The target was the HTH marR-type domain-containing protein from Levilactobacillus.

Target sequence: MNTIFEDNIGRNLKTLNNLVEKKLNNDLRSLGVNLTGTQMSVLMQLFTNQGTPLTQKQIETELKLSHPTTRGINKRLVKAGLVETQVVPTDKRQVQLQLTAKGQELITTYSSQLEKQVALVETQMLRGISPETQTVVLAAIRTMIHNMA

Starting nanobody, numbered sequentially along the chain: QVQLQESGGGLVMTGGSLRLSCAVSGRTHGLLMFAWFRQAPGKEREFVSGMSLMSGKTYSADSVKDRFTISRDKTKNTVYLQMNSLKPEDTAVYYCAASTSMGFLGSMGPVGFDYWGQGTQVTVSS

A model of the two together, with the target as the first chain:
Amino acid sequence: MNTIFEDNIGRNLKTLNNLVEKKLNNDLRSLGVNLTGTQMSVLMQLFTNQGTPLTQKQIETELKLSHPTTRGINKRLVKAGLVETQVVPTDKRQVQLQLTAKGQELITTYSSQLEKQVALVETQMLRGISPETQTVVLAAIRTMIHNMA
Amino acid sequence: QVQLQESGGGLVMTGGSLRLSCAVSGRTHGLLMFAWFRQAPGKEREFVSGMSLMSGKTYSADSVKDRFTISRDKTKNTVYLQMNSLKPEDTAVYYCAASTSMGFLGSMGPVGFDYWGQGTQVTVSS
């Protein structure tokens, strides 16, 4: 009972994530990119796979997203003409995704600015924290992510 | 899993050049950066040079700026470190590393990297 109302790691991580997402989404809009940070993350997964399709399941696994969330994102990206889908030839129950030419161009056009915005948010979030402490914090968060996977 | 394997290390004279290679295999989607680190005896592993896979932008530590160049051959899935004007201070084990994190650009430390090679020795004699 006290844990729910106490200042704990879980509540603070949720609050921090909400603030970071809000900042990144606003920064994308300021660049003229009408996508959320999570939608952009899906595009980047496809971009770094060098035009080879990824299944919806692979995207879910890599980004730690629920199936309904991933399906909704994929539908929006298809509607925007940034992604195309097809059934997996060896398993027609699965869907795979690939960037369209428009999707590829969006990433190449904005990639440097996107990287700058991510770096600025990171720097702002870590302001006042020594490099030594930053290292410890990152290691701890990676461990917590592993424990919940 | 991503596998990274360095090669091209060896003994070279001061002022000489060497090109390190890092073969990348396995599941590579989601990788956002490649980097080279090095570790001299008795010292901590330090950042040398890195490359964003999204923008292609490269970064180098001040100590190797203008002497070392990171590059990538997409068709061979290989990352290179061209090292010119080598000095005895460059003697170290060199490691190739890869990251899946977008946020690491604000930190060039080794904690931000998910995958590591085994290392290759570079020795610069006077």

All structures and binding changes came from computed predictions of each variant's interface, not from measurement.

## Mutant 1

Changing leucine 53 to isoleucine, threonine 100 to phenylalanine and valine 111 to isoleucine left predicted binding about the same. Binder Ile111 kept the valine's packing against target Thr135 and Leu138 and added a backbone hydrogen bond to target Arg142, while the other substituted positions made little or no contact. The starting design remained the parent sequence.

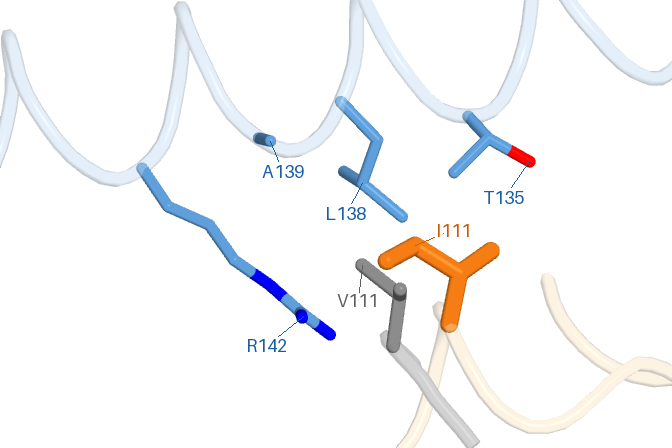
Valine 111 to isoleucine near target Thr135, Leu138 and Arg142, with the old side chain gray, the new one orange and target residues blue. These views use one predicted model apiece and draw its polar contacts as dashes; a bond that most other predictions lack is treated as absent in the text.

## Mutant 2

Glycine 30 to arginine, serine 52 to aspartate and serine 55 to arginine gave a far poorer predicted binder, which could not be placed reliably on the target. Both serines had hydrogen-bonded to target Glu115, and the glycine backbone to target Thr48. An aspartate beside that glutamate may have been repelled, and the arginines may have been too bulky.

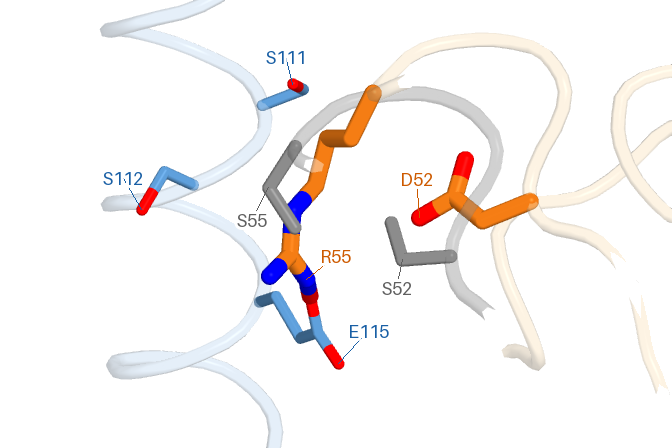
Serine 55 to arginine and serine 52 to aspartate, beside target Ser111, Ser112 and Glu115.

## Mutant 3

The mutant combining serine 55 to threonine, phenylalanine 113 to lysine and aspartate 114 to glutamate was far inferior by the score. Its binding mode was uncertain. Even conservative substitutions might have disturbed the hydrogen bonds from binder Ser55 to target Glu115, or the salt bridge from binder Asp114 to target Arg142. The lysine might also have repelled that arginine.

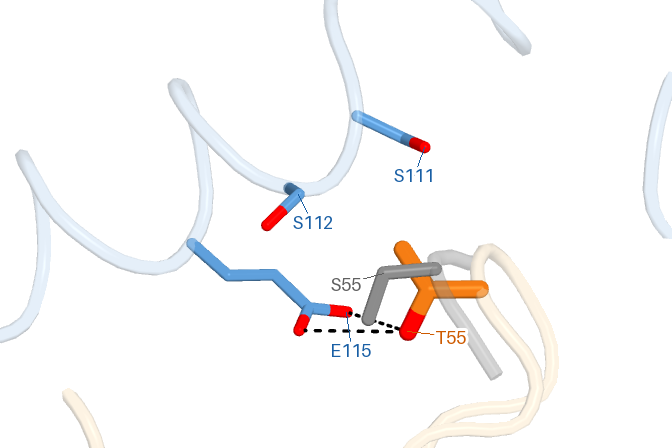
Serine 55 to threonine, with target Ser111, Ser112 and Glu115.

## Mutant 4

Together, leucine 32 to phenylalanine, methionine 54 to leucine and valine 111 to glycine were expected to help binding, and this mutant became the parent sequence. Binder Phe32 packed against target Met44 and Thr48, where leucine had only grazed Thr48. Binder Leu54 reached beyond target Met44 to Phe47, Ser111 and Glu115. Binder Gly111 traded packing for a backbone hydrogen bond to target Arg142, while binder Gly30 lost its bond to target Thr48. Fuller hydrophobic coverage around target Met44 plausibly contributed, although no substitution was tested alone.

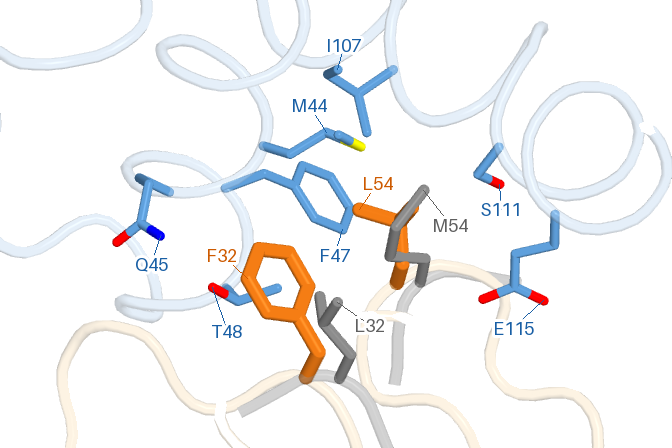
Methionine 54 to leucine and leucine 32 to phenylalanine, near target Met44, Phe47 and Thr48.

## Mutant 5

Serine 52 to asparagine, threonine 100 to histidine and aspartate 114 to alanine were expected to hurt binding greatly. No dependable complex emerged. Alanine could not preserve the salt bridge to target Arg142, and asparagine may have been too long to reproduce the serine's hydrogen bond to target Glu115.

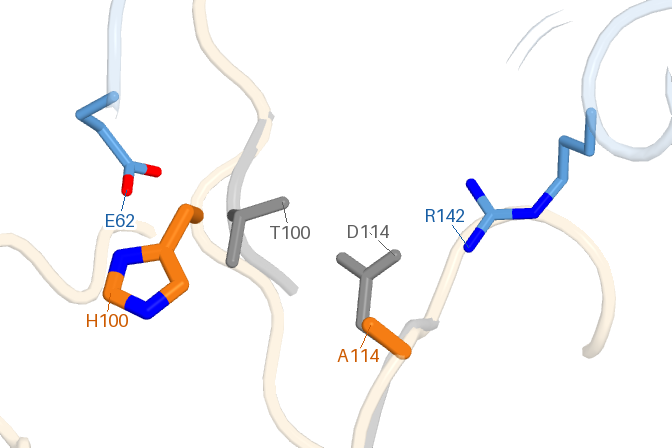
Threonine 100 to histidine and aspartate 114 to alanine, overlaid on the parent pose near target Glu62 and Arg142.

## Mutant 6

Substituting arginine 27 to threonine, lysine 57 to leucine, methionine 102 to phenylalanine and phenylalanine 113 to aspartate produced a poorer predicted binder. Binder Phe102 kept the methionine's partners, Leu57 gained packing against target Ser112 and Lys116, and binder Tyr59 hydrogen-bonded to target Glu115. However, binder Gly111 and Asp114 lost their bonds to target Arg142, which may have outweighed those gains.

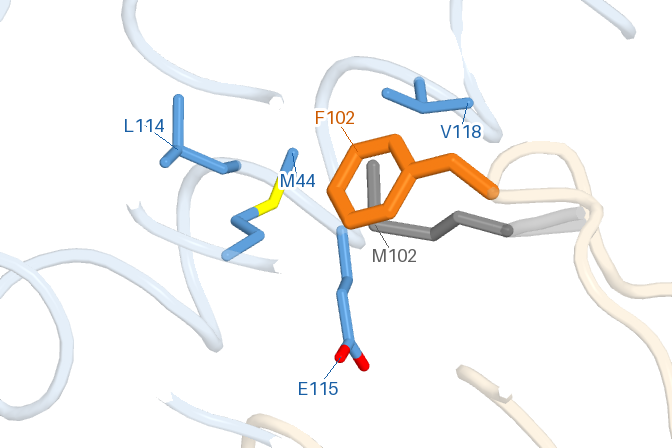
Methionine 102 to phenylalanine, among target Met44, Leu114, Glu115 and Val118.

## Mutant 7

With phenylalanine 32 to threonine, leucine 54 to methionine and threonine 100 to asparagine, the design was markedly inferior by the score. Its placement was unreliable. Both side chains recently introduced around target Met44 were replaced, and a small polar threonine probably could not cover the surface that the aromatic ring had.

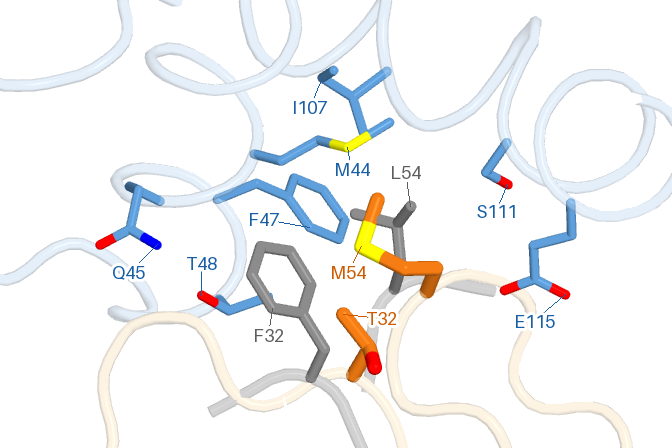
Leucine 54 to methionine and phenylalanine 32 to threonine, near target Met44, Phe47 and Thr48.

## Mutant 8

Glycine 30 to arginine, leucine 31 to lysine, serine 55 to phenylalanine and phenylalanine 104 to leucine yielded a much poorer predicted binder, without a trustworthy pose. Binder position 55 lost the hydroxyl suited to target Glu115, and position 104 lost the ring that had rested on target Ala119 and Glu122. Their effects could not be separated from those of the new CDR1 charges.

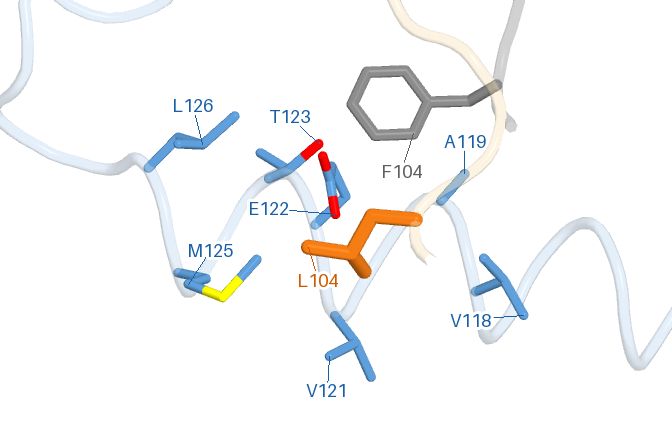
Phenylalanine 104 to leucine, overlaid on the parent pose near target Val118, Ala119 and Glu122.

## Mutant 9

Lysine 57 to glutamine, phenylalanine 104 to tryptophan and glycine 111 to asparagine were collectively about neutral by the score and were not kept. Binder Asn111 retained the backbone bond to target Arg142, hydrogen-bonded to target Thr135 and packed against it and Leu138. The tryptophan lost the phenylalanine's contacts, so gains and losses may have cancelled.

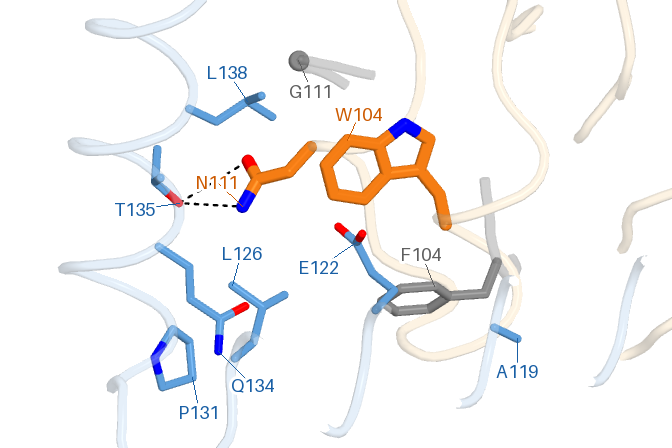
Glycine 111 to asparagine and phenylalanine 104 to tryptophan, with target Ala119, Glu122, Thr135 and Leu138.

## Mutant 10

The combination of glycine 30 to asparagine, leucine 54 to valine and phenylalanine 104 to tyrosine was expected to hurt binding. Binder Asn30 gained a hydrogen bond to target Glu62, but the shorter valine no longer packed against target Phe47 or Glu115, and the tyrosine made only glancing contact. New polar bonds apparently did not compensate for lost packing.

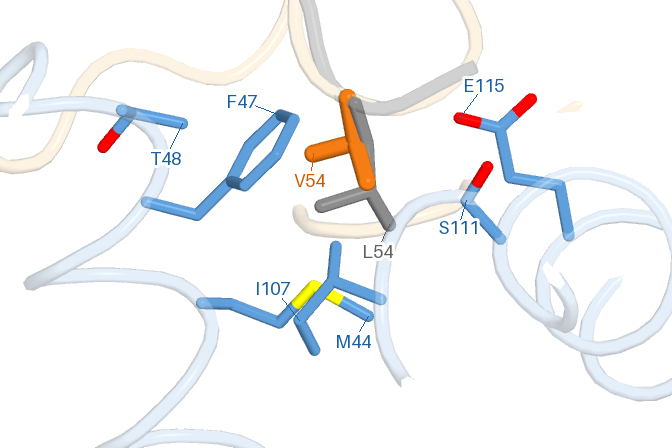
Leucine 54 to valine, near target Met44, Phe47, Ser111 and Glu115.

## Mutant 11

Changing glycine 30 to histidine, leucine 53 to methionine and leucine 54 to tyrosine made the design far inferior by the score. No reliable pose was available to explain this. Tyrosine may have been too large or polar for the site that binder Leu54 had occupied beside target Met44 and Phe47.

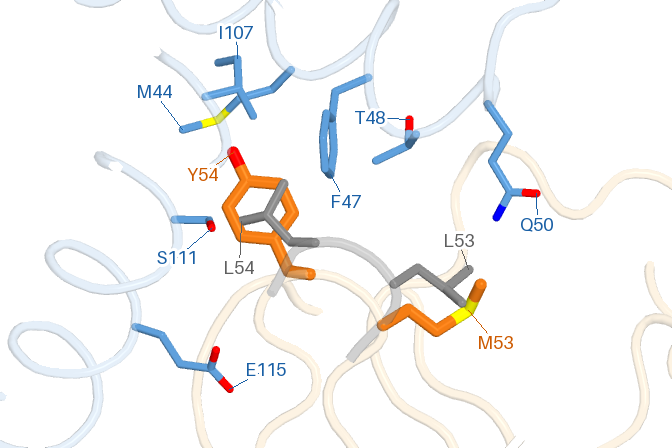
Leucine 54 to tyrosine and leucine 53 to methionine, beside target Met44, Phe47 and Thr48.

## Mutant 12

The mutant carrying serine 52 to methionine, leucine 54 to methionine, phenylalanine 104 to tyrosine and phenylalanine 113 to isoleucine was a poorer predicted binder. Binder Met54 kept the leucine's partners, but Met52 replaced a hydrogen bond to target Glu115 with simple packing, and binder Tyr104 made no lasting contact. Covering a carboxylate while removing one of its donors was plausibly costly.

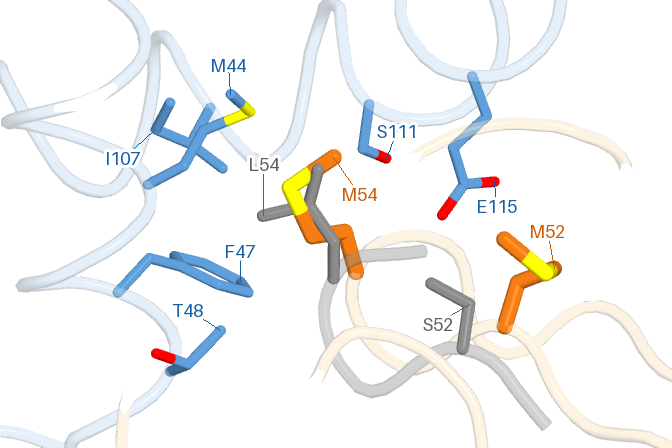
Leucine 54 to methionine and serine 52 to methionine, with target Met44, Phe47 and Glu115.

## Mutant 13

Histidine 29 to glutamine, glycine 30 to asparagine and glycine 111 to threonine proved inferior by the score. Binder Gln29 lost target Gln58 but gained a backbone bond to target Thr48 and packing against Glu62. Binder Asn30 hydrogen-bonded to that glutamate, and Thr111 added contact with target Thr135. These changes, mostly gains, did not explain the result.

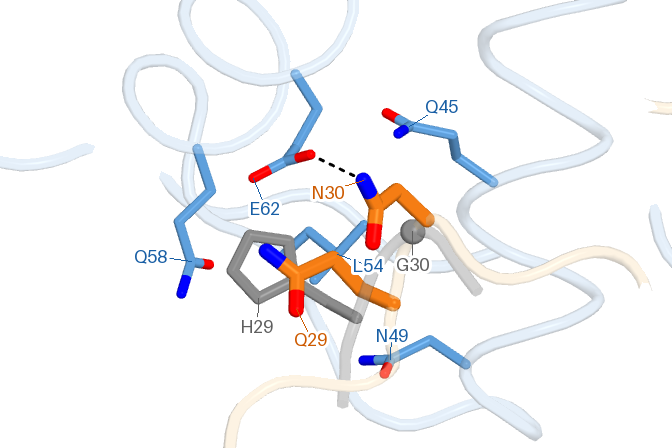
Histidine 29 to glutamine and glycine 30 to asparagine, near target Asn49, Leu54, Gln58 and Glu62.

## Mutant 14

Histidine 29 to isoleucine, methionine 102 to isoleucine and methionine 108 to glycine gave a better predicted binder, which became the parent sequence. Binder Ile29 kept target Leu54 and Gln58 and exchanged Asn49 for Glu62. Binder Ile102 added target Leu114 to its contacts with Met44, Glu115 and Val118. The binder's Gly30 backbone bonded to target Gln45, while position 108 had no steady contact before or after. The branched, less flexible isoleucines may have fitted these partly hydrophobic surfaces more closely.

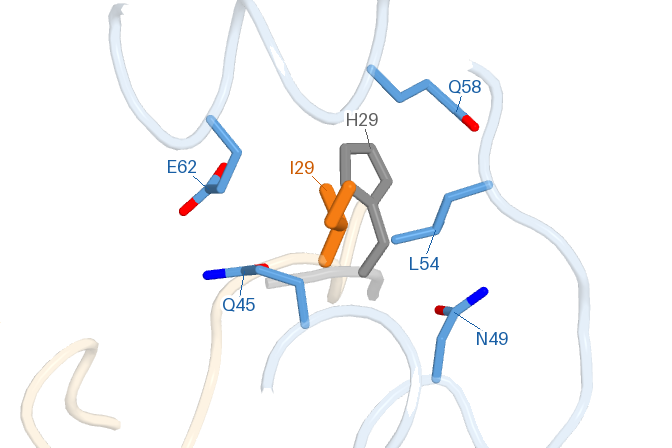
Histidine 29 to isoleucine, near target Asn49, Leu54, Gln58 and Glu62.

## Mutant 15

Leucine 31 to alanine, serine 55 to glycine and glycine 111 to tyrosine were expected to hurt binding severely. The complex was poorly defined. Binder position 55 again lost its hydroxyl beside target Glu115, and the tyrosine may have crowded the backbone's approach to target Arg142.

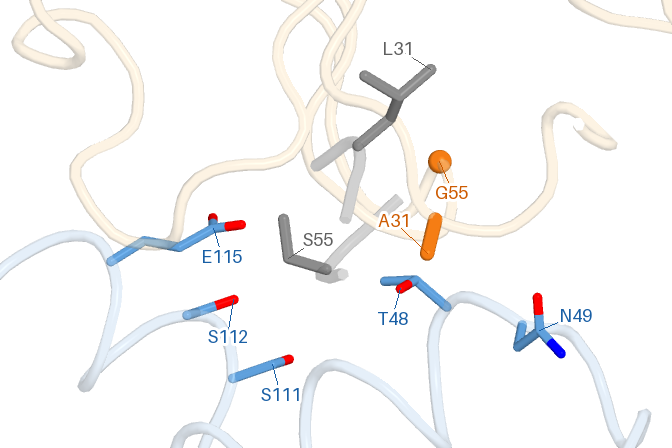
Serine 55 to glycine and leucine 31 to alanine, overlaid on the parent pose near target Thr48, Ser111 and Glu115.

## Mutant 16

With glycine 30 to serine, leucine 54 to valine and lysine 57 to threonine, the mutant was inferior to the parent sequence by the score. Binder Ser30 hydrogen-bonded to target Gln45 and Glu62, but binder Val54 fell short of target Ile107 and Glu115, and binder Lys74 lost contact with target Gln50. As in mutant 10, valine appeared to underfill its site.

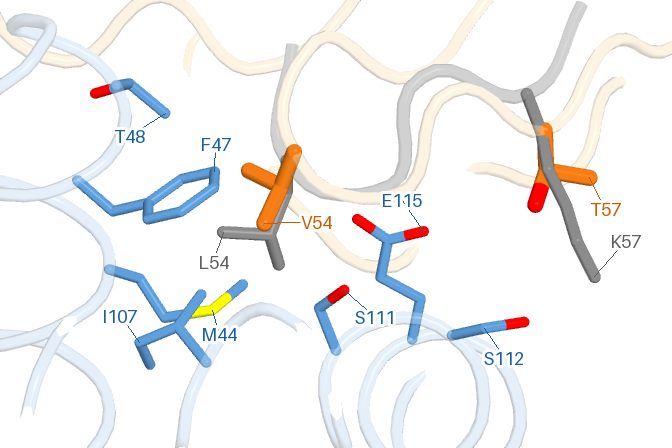
Leucine 54 to valine and lysine 57 to threonine, with target Met44, Phe47, Ile107 and Ser112.

## Mutant 17

Lysine 57 to serine, phenylalanine 104 to glycine, glycine 106 to phenylalanine and glycine 109 to arginine were together superior by the score and entered the parent sequence. None of the replaced CDR3 residues had held a steady contact in the preceding parent. Binder Phe106 now lay against target Leu126, Gln134 and Leu138, and binder Arg109 hydrogen-bonded to target Gln134. Binder Leu105 gained packing against target Glu122 and Leu126 and a backbone bond to that glutamate, although binder Ile102 lost target Glu115. Relocating the aromatic ring may have let the loop settle onto the target's leucines.

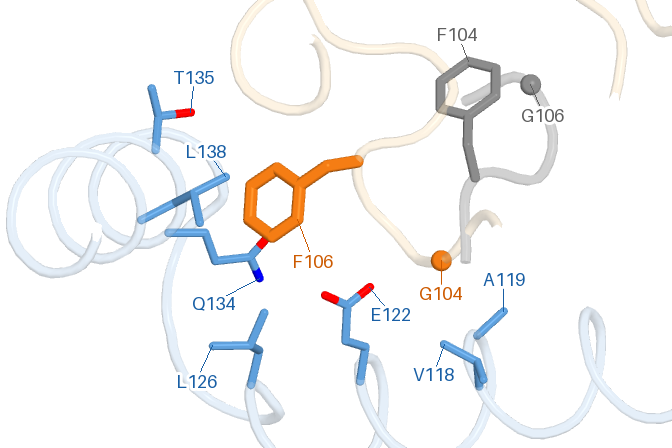
Glycine 106 to phenylalanine and phenylalanine 104 to glycine near target Glu122, Leu126, Gln134 and Leu138, with the old binder overlaid on the new pose.

## Mutant 18

Leucine 54 to phenylalanine, glycine 111 to valine and phenylalanine 113 to histidine resulted in a far poorer predicted binder. Binder Phe54 additionally reached target Thr48 and Leu114, and binder Val111 packed against target Leu138 and Ala139. Binder Leu105, however, lost its backbone bond to target Glu122 and its contact with target Leu126. The added bulk may have shifted CDR3 out of position.

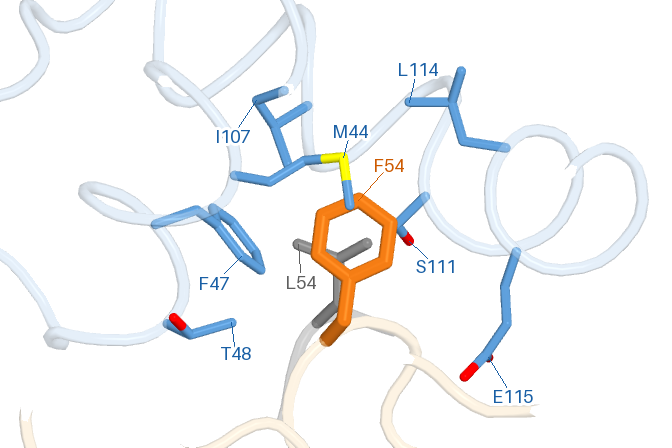
Leucine 54 to phenylalanine, among target Met44, Phe47, Thr48, Ile107 and Leu114.

## Final design and target preferences

Mutant 17, which also carried the substitutions of mutants 4 and 14, was the best design and a far better predicted binder than the starting nanobody, with a confidently modelled interface.

Final sequence: QVQLQESGGGLVMTGGSLRLSCAVSGRTIGLFMFAWFRQAPGKEREFVSGMSLLSGSTYSADSVKDRFTISRDKTKNTVYLQMNSLKPEDTAVYYCAASTSIGGLFSGRPGGFDYWGQGTQVTVSS

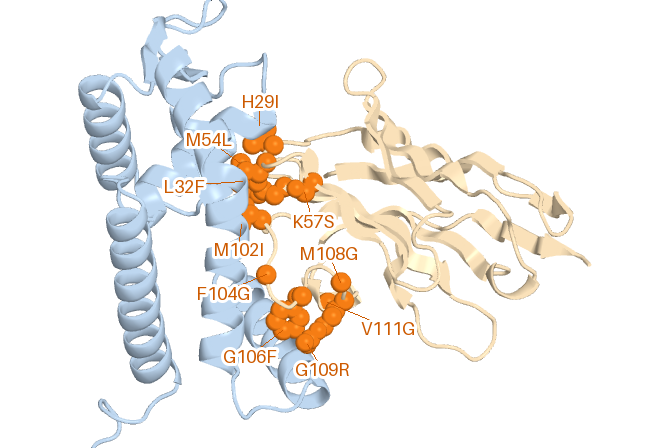
The final complex, with the target pale blue, the binder pale orange and side chains that differ from the start as orange spheres.

Because substitutions always came in groups, preferences at single positions remained inferences. The predictions favored hydrophobic binder side chains around target Met44: an aromatic ring at 32, leucine at 54 and isoleucine at 102. They also favored binder Ile29 against target Leu54, and binder Leu105 and Phe106, following a glycine at 104, over the patch formed by target Leu126 and Leu138.

The favored polar anchors were small hydroxyl donors at binder positions 52 and 55 for target Glu115, and binder Asp114 and the Gly111 backbone for target Arg142. Binder Arg109 bonded to target Gln134, while the salt bridge from binder Arg27 to target Glu62 appeared only in some models.

The predictions disfavored every mutant that replaced binder Ser52, Ser55, Asp114 or Gly30, or exchanged binder Leu54 for valine, methionine or an aromatic residue. Overall, they favored closely fitted hydrophobic packing with the polar anchors intact over additional contacts alone.